Designing a minibinder against regulator of nucleoside diphosphate kinase

The starting design is an 82-residue minibinder built largely of beta strands, and it has no reliably modelled position on its target, the regulator of nucleoside diphosphate kinase from Pseudomonadota. All structures and binding outcomes here come from prediction, not experiment.

Target: MKFERYLTQYDAAILGRLAEQMLRVRELKFNAGEELVDLISSSILLPATVTKPDHVSLFSEVTCSKVGSGETFTVVIVSPEDANQTLAQISILSPIGLALIGRKINSTVEVRLPFGQTETIKIIGIEALSTSTAAVPAA

Starting binder: QLVLLERENIVWARIIPFEDEDNKDPIVLVFVRYEDDEGKRLVFLFADKEDGTAYLYFRDTHEWKEVKVKPVLKLIKDILKQ

Predicted complex (target, then binder):
Amino acid sequence: MKFERYLTQYDAAILGRLAEQMLRVRELKFNAGEELVDLISSSILLPATVTKPDHVSLFSEVTCSKVGSGETFTVVIVSPEDANQTLAQISILSPIGLALIGRKINSTVEVRLPFGQTETIKIIGIEALSTSTAAVPAA
Amino acid sequence: QLVLLERENIVWARIIPFEDEDNKDPIVLVFVRYEDDEGKRLVFLFADKEDGTAYLYFRDTHEWKEVKVKPVLKLIKDILKQ
């Protein structure tokens, strides 16, 4: 069964530009830009007039629980240049950012870790920051 | 430059328009996945303007080719009308 991912046009445009920038860097044996393009191309692109506040978007505050431990944590997904670990602002290009973007509340997602390992987390809360996307999800 | 994208070879295409309210030049991203006699390809079109020049990235060869945006967009829009 496919796990659906919904991207706003704004998020898709930002992700597309990041992918272009990454694809132009040819020093890497592994090019994360190609993975980002795969993410965009497999996603459902929302029409310009449609919002889905129960799905993760850039600048959402996302609360997650680790499936194994039950530990909860909260992050804000931002552009790479805005990342700040102390403020829990994580890059969209981070493993957690890539796992979460466009996913629905109450979804269980897998985060890719180094050495082929994965960690499973559940999205338990999504709060839009006030100026970019408006709605607060219902449970 | 002529882009040899045949309708029968296009598996999937998507146009991602984006307009800044302060800057009316649209940002256009086009994603094209297609197959031809030489194999499967993934081609991206990245453009700042619809009437300008853009670059196709060929995933299988890691090549970049400069193209005009309008002919490619016209082809893709015609396909997406279906």
């Amino acid at each position: 069964m496919k796990f659906e991912r919904y991207l706003t046009q704004y998020d898709a445009a930002i992700l597309g530009r990041l992918a272009e920038q990454m694809l132009r860097v040819r020093e890497l044996k592994f090019n994360a830009g190609e993975e980002l393009v795969d993410l965009i191309s497999s996603s459902i692109l929302l029409p310009a007039t449609v919002t889905k506040p129960d799905h993760v978007s850039l600048f959402s505050e996302v609360t997650c629980s680790k499936v194994g431990s039950g530990e909860t944590f909260t992050v804000v997904i931002v552009s790479p240049e805005d990342a700040n670990q102390t403020l829990a602002q994580i890059s969209i290009l981070s493993p957690i950012g890539l796992a979460l973007i466009g996913r629905k509340i109450n979804s269980t997602v897998e985060v890719r870790l180094p050495f082929g390992q994965t960690e499973t987390i559940k999205i338990i809360g999504i709060e839009a920051l006030s100026t970019s996307t408006a709605a607060v999800p219902a449970a | 430059q002529l882009v040899l994208l045949e309708r029968e070879n296009i598996v999937w295409a998507r146009i991602i328009p984006f307009e800044d309210e302060d800057n009316k030049d649209p940002i256009v991203l086009v994603f094209v996945r297609y197959e031809d006699d030489e194999g499967k390809r993934l081609v991206f079109l990245f453009a700042d303007k619809e009437d300008g020049t853009a670059y196709l990235y060929f995933r299988d060869t890691h090549e970049w080719k400069e193209v005009k945006v309008k002919p490619v967009l016209k082809l893709i829009k015609d396909i997406l009308k279906q």

Each variant makes swaps in the parent, the best design so far. Swapped positions are always the binder's.

1. The swaps are F to L at position 18, F to Y at 46 and Y to K at 57, all strand positions without defined contacts. The binder is now predicted to bind less readily. It still lacks a settled placement, so contacts cannot explain the drop.

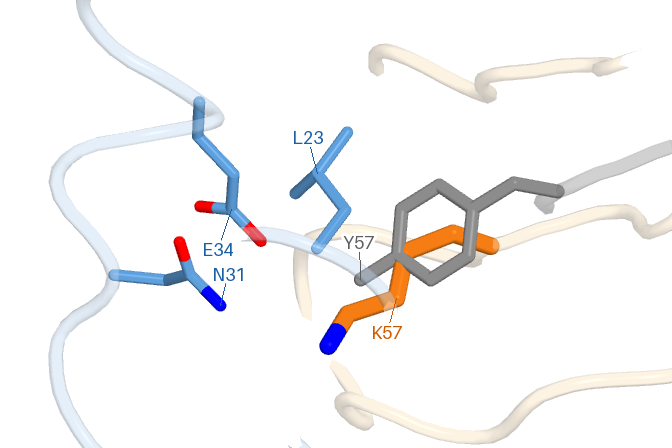
Y to K at 57 with target L23, N31 and E34; close-ups show old side chains gray, new ones orange and target residues blue. Throughout, dashed lines are the polar contacts of just the one model drawn; the discussion ignores those that don't recur across predictions.

2. Next come R to K at 14, F to R at 46 and Y to F at 55, again strand positions without known partners. Predicted binding improves, and this becomes the parent. The binder now docks: K14 hydrogen-bonds to the backbone of target S43, and F55 grazes target R24. R46 forms a salt bridge with target E20, which plausibly offsets lying against the like-charged target R17.

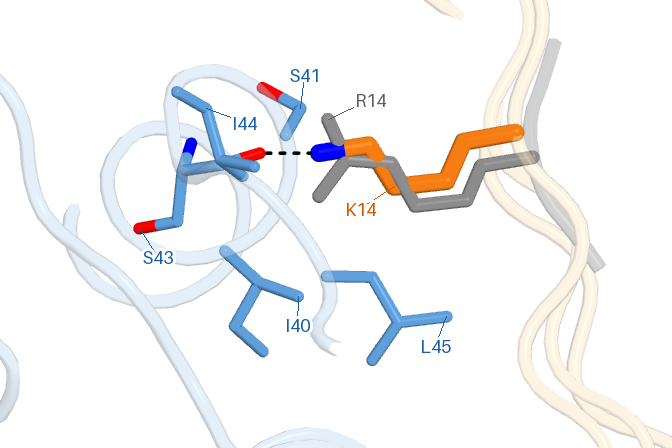
R to K at 14, with target S41, S43 and L45.

3. This variant has K to E at 14, I to V at 15 and Y to H at 57. K14 bonds to the target backbone, I15 brushes target L45, and Y57 meets target L23 and hydrogen-bonds to E34. The variant is expected to engage far less tightly than the parent. No dependable placement remains. Glutamate cannot donate lysine's hydrogen bond, which is one possible cause.

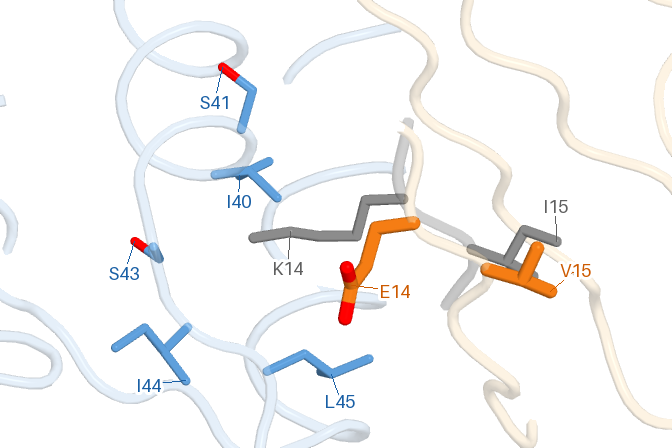
K to E at 14 and I to V at 15, laid onto the parent's pose, with target S41, S43 and L45.

4. The swaps are E to P at 21, a loop position with no lasting contact, and H to K at 62, where histidine hydrogen-bonds to target E34. Against the parent, they are predicted to make a poorer binder. The docking becomes uncertain. Lysine complements glutamate in charge but may miss histidine's geometry.

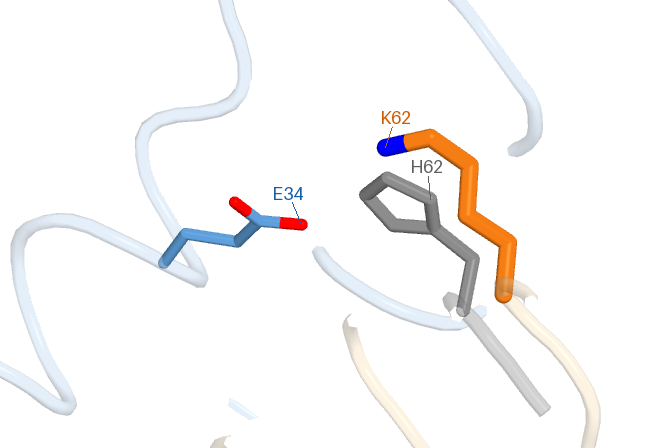
H to K at 62, with target E34.

5. Here we have P to H at 17, E to P at 21 and W to Y at 64. P17 skims target Q9 and L45, E21 has no regular partner, and W64 covers target E20, L23 and R24. The binder is predicted to bind more readily and becomes the parent. Its pose shifts: P21 rests on target Y10 and A13, H17 is free, and Y64 only grazes target R24. Y57 gains target E20 but loses its bond to E34. Proline may steady the loop, and its presence here casts suspicion on K62 in variant 4.

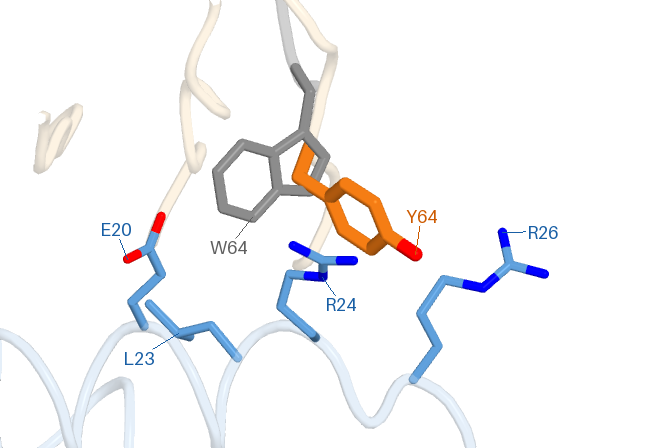
W to Y at 64, with target E20, L23 and R24.

6. The swaps are D to K at 22, F to L at 31 and R to Y at 59. D22 brushes target Y10, F31 covers target V37, I40 and S41, and R59 lies against target E34. Predicted binding falls sharply, and the binder has no settled position. A smaller side chain on the hydrophobic patch, or a lost positive charge beside glutamate, could be responsible.

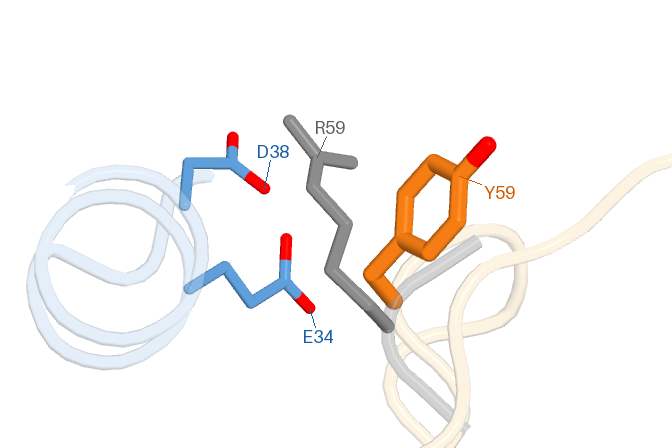
R to Y at 59, laid onto the parent's pose, with target E34 and D38.

7. This variant takes K to I at 14, L to G at 29 and Y to F at 57. K14 bonds to the backbone of target S41, L29 just reaches target I40, and Y57 lies on target E20, L23 and R24. Modelled engagement is much weaker than the parent's, with no trustworthy docking. Isoleucine has no side-chain donor, and glycine can destabilize a strand, but neither effect is isolated.

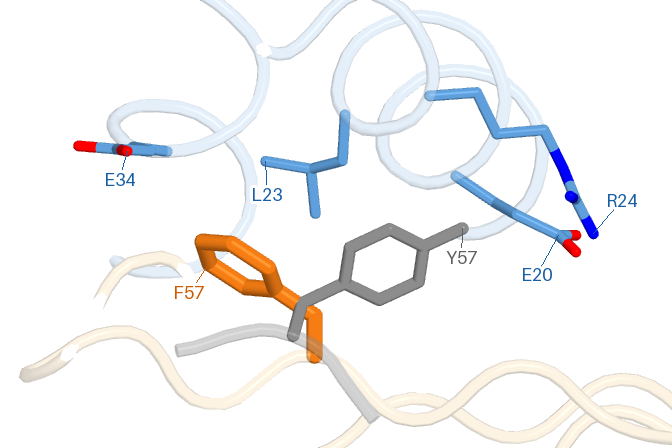
Y to F at 57, with target E20, L23, R24 and E34.

8. The swaps are F to M at 31, H to N at 62 and Y to T at 64. F31 covers target V37, I40 and S41, H62 currently has no steady partner, and Y64 grazes target R24. The prediction is a poorer binder than the parent. M31 keeps the same neighbors, N62 meets target R26, and T64 loses contact. Flexible methionine may fit the patch less snugly than a ring.

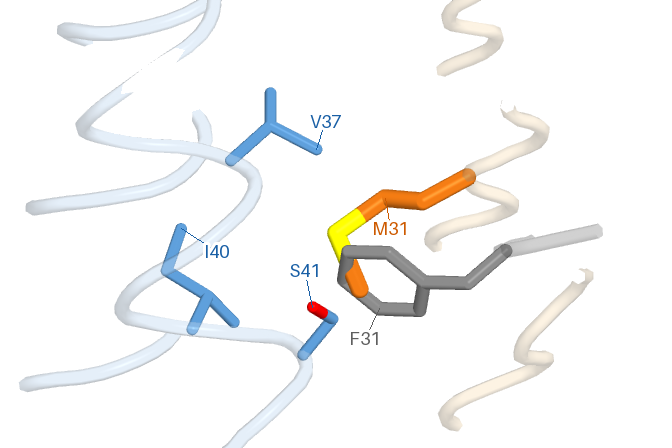
F to M at 31, with target V37, I40 and S41.

9. Next are K to H at 14, H to R at 17 and F to Y at 44. K14 bonds to the backbone of target S41, H17 is free, and F44 sits on target A19, L23 and V37. The binder is predicted to bind far less readily and loses its defined placement. Histidine may be too short to replace lysine, and tyrosine would bring a hydroxyl into a nonpolar spot.

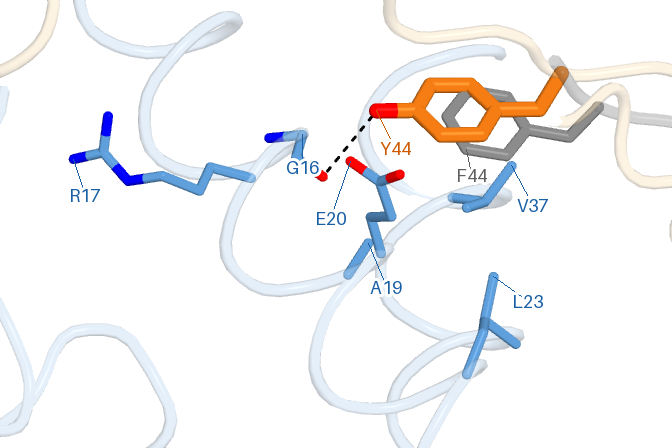
F to Y at 44, with target A19, L23 and V37.

10. There is one swap, F to L at 18, where the ring touches target Q9, A12 and A13. Predicted binding improves, giving a new parent. L18 keeps those neighbors and adds target L45, although P21 leaves target A13 and R46 leaves target G16. The gain belongs to this swap, perhaps because leucine fits closer against the alanine-bearing helix. Variant 1 also contains it, in a background that does not dock.

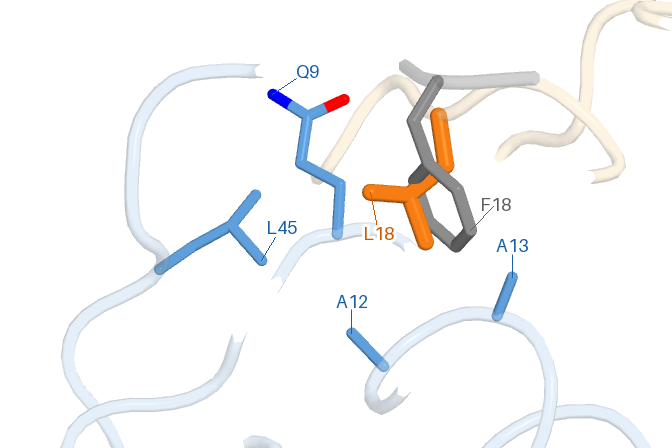
F to L at 18, with target Q9, A12, A13 and L45.

11. The swaps are F to S at 31, R to E at 46 and H to Y at 62. F31 covers the target's V37 patch, R46 pairs with target E20, and H62 hydrogen-bonds to target R26 and E34. The variant is expected to engage far less tightly than the parent, and its placement is unresolved. Serine probably leaves the patch bare, while glutamate would repel target E20.

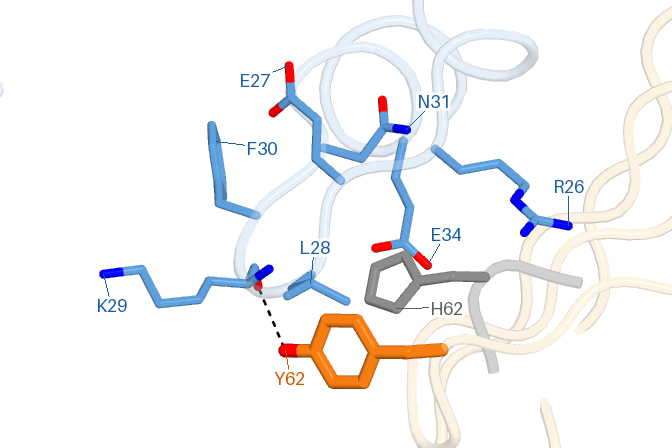
H to Y at 62, with target R26 and E34.

12. This variant has I to L at 16, which lightly touches target I40 and L45, and D to E at 22, which has no steady partner. Predicted binding is about unchanged, so the parent stays. L16 sits more fully on target L45, E22 remains free, and Y57 gains a hydrogen bond to target E20. These additions bring no clear benefit.

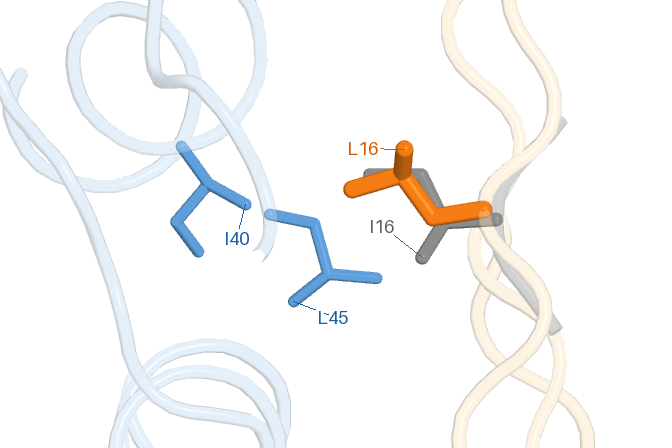
I to L at 16, with target I40 and L45.

13. The swaps are D to Y at 22, R to H at 46 and R to F at 59. D22 is free, while R46 and R59 form salt bridges with target E20 and D38 respectively. The binder is predicted to bind less readily. Y22 brushes target Y10 and I14, H46 meets target G16 and E20, and F59 covers target L23, E34 and V37. The new packing apparently cannot repay both lost salt bridges.

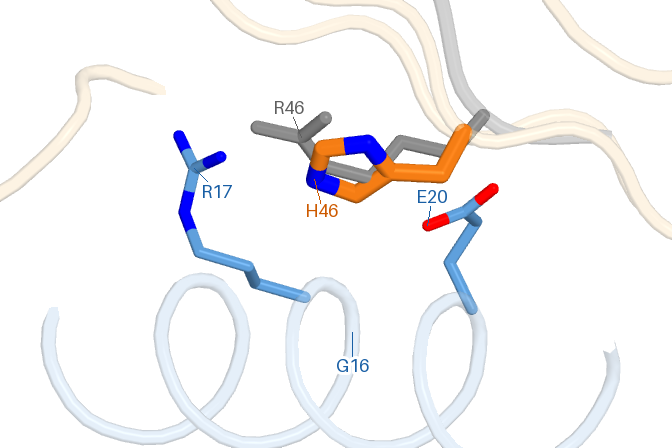
R to H at 46, with target G16, R17 and E20.

14. Here we have V to F at 3, L to F at 42 and E to D at 66. Only L42 has steady contacts, with target V37 and D38. Predicted binding improves, and this becomes the parent. F3 stays off the interface, F42 keeps target V37, and D66 forms a salt bridge with target R24. F55 gains target E20 and L23 as F44 loses them. The new charge pair is a plausible contributor, though it is not tested alone.

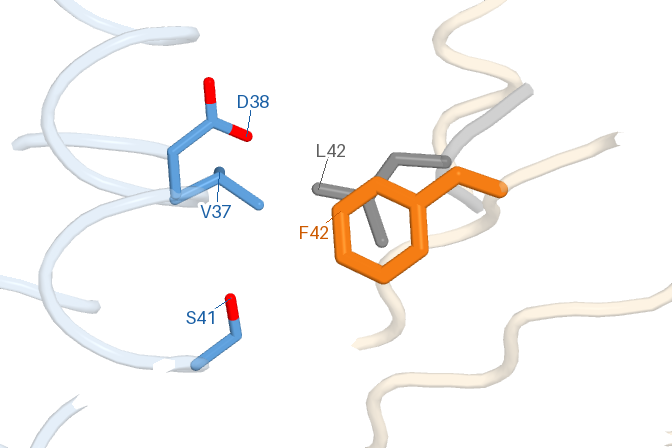
L to F at 42, with target V37, D38 and S41.

15. The swaps are E to I at 19, which grazes target A13, and G to K at 52, a loop position without a partner. The variant is predicted to engage more tightly and replaces the parent. Neither position changes its contacts, so the cause is unclear. Isoleucine favors strands and may act indirectly: L29 gains target G16 as R46 loses it, and F44 gains target A19.

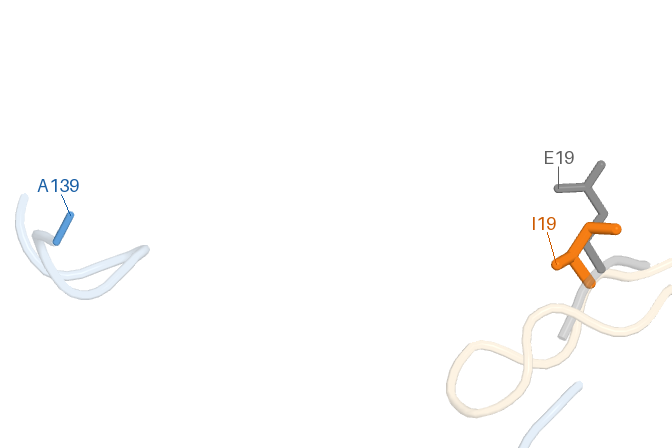
E to I at 19, with target A139.

16. This variant takes K to R at 14, R to L at 46 and R to F at 59. K14 bonds to the backbone of target S41 and S43, R46 pairs with target E20, and R59 with target E34 and D38. The prediction is a poorer binder than the parent. R14 keeps both hydrogen bonds, but L46 and F59 offer only packing, and binder D48 replaces D22 in pairing with target R17. As in variant 13, the lost arginine salt bridges are the likely cost.

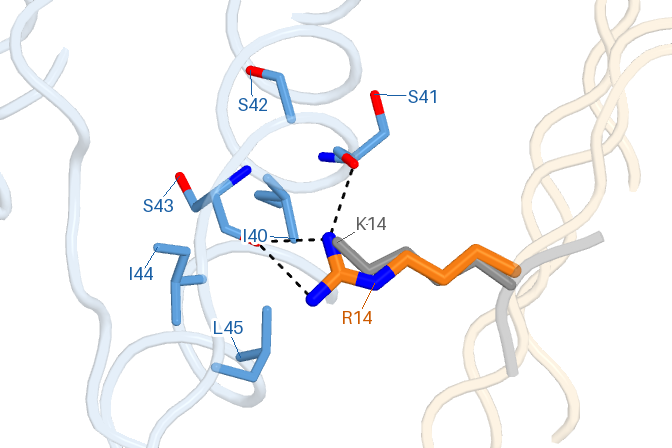
K to R at 14, with target S41 and S43.

17. The swaps are D to N at 22, which pairs with target R17, and H to Y at 62, which hydrogen-bonds to target E34. The binder is predicted to bind about as before, and the parent stays. N22 only brushes target R17 and A139, and Y62 target R26 and E34, while R46 regains target G16. Both lost polar links seem dispensable here.

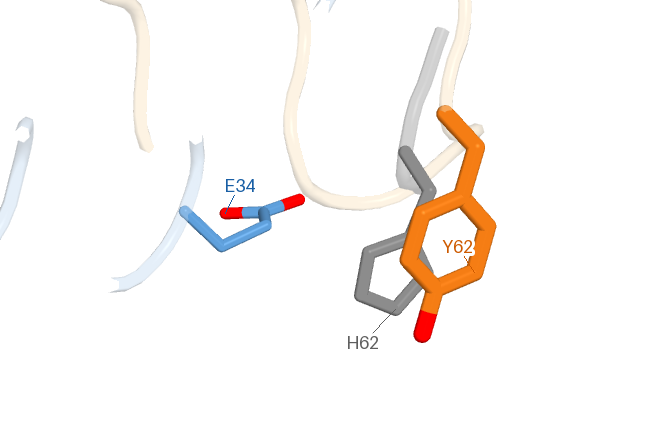
H to Y at 62, with target E34.

The best design is variant 15, which carries the swaps of variants 2, 5, 10 and 14 as well as its own. It has a confidently modelled interface and is predicted to bind far better than the start.

Final binder: QLFLLERENIVWAKIIHLIDPDNKDPIVLVFVRYEDDEGKRFVFLRADKEDKTAFLYFRDTHEYKDVKVKPVLKLIKDILKQ

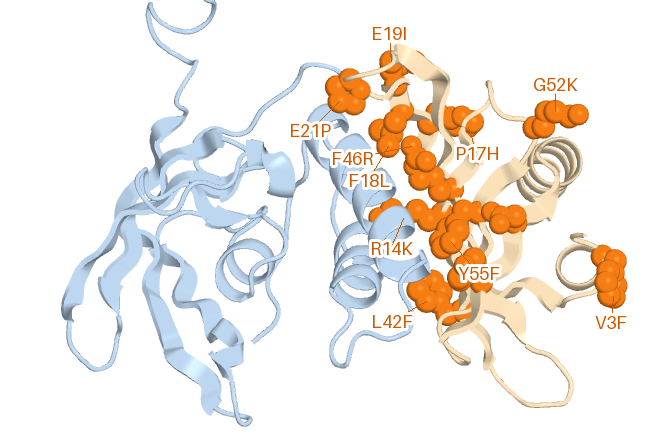
The final complex, with the target pale blue, the binder pale orange and side chains that differ from the start as orange spheres.

The predictions favor a sheet that lays nonpolar side chains across the target's helices. Binder F31, F42 and F44 surround target V37, and F44, F55 and Y57 meet target L23. Leucine at binder position 18, against target A12 and A13, is the one preference shown by a lone swap.

Around this core, the predictions favor matched charges: binder R46 with target E20, R59 with target E34 and D38, and D66 with target R24. Binder position 14 suits a long hydrogen-bond donor such as lysine, reaching the backbone of target S41 and S43. Binder positions 16 and 22 tolerate conservative swaps.

The changes to avoid, judging from variants with several swaps, are removing the arginines at binder positions 46 and 59, replacing F31 or Y57, adding a hydroxyl at 44, and putting a shorter or acidic side chain at 14.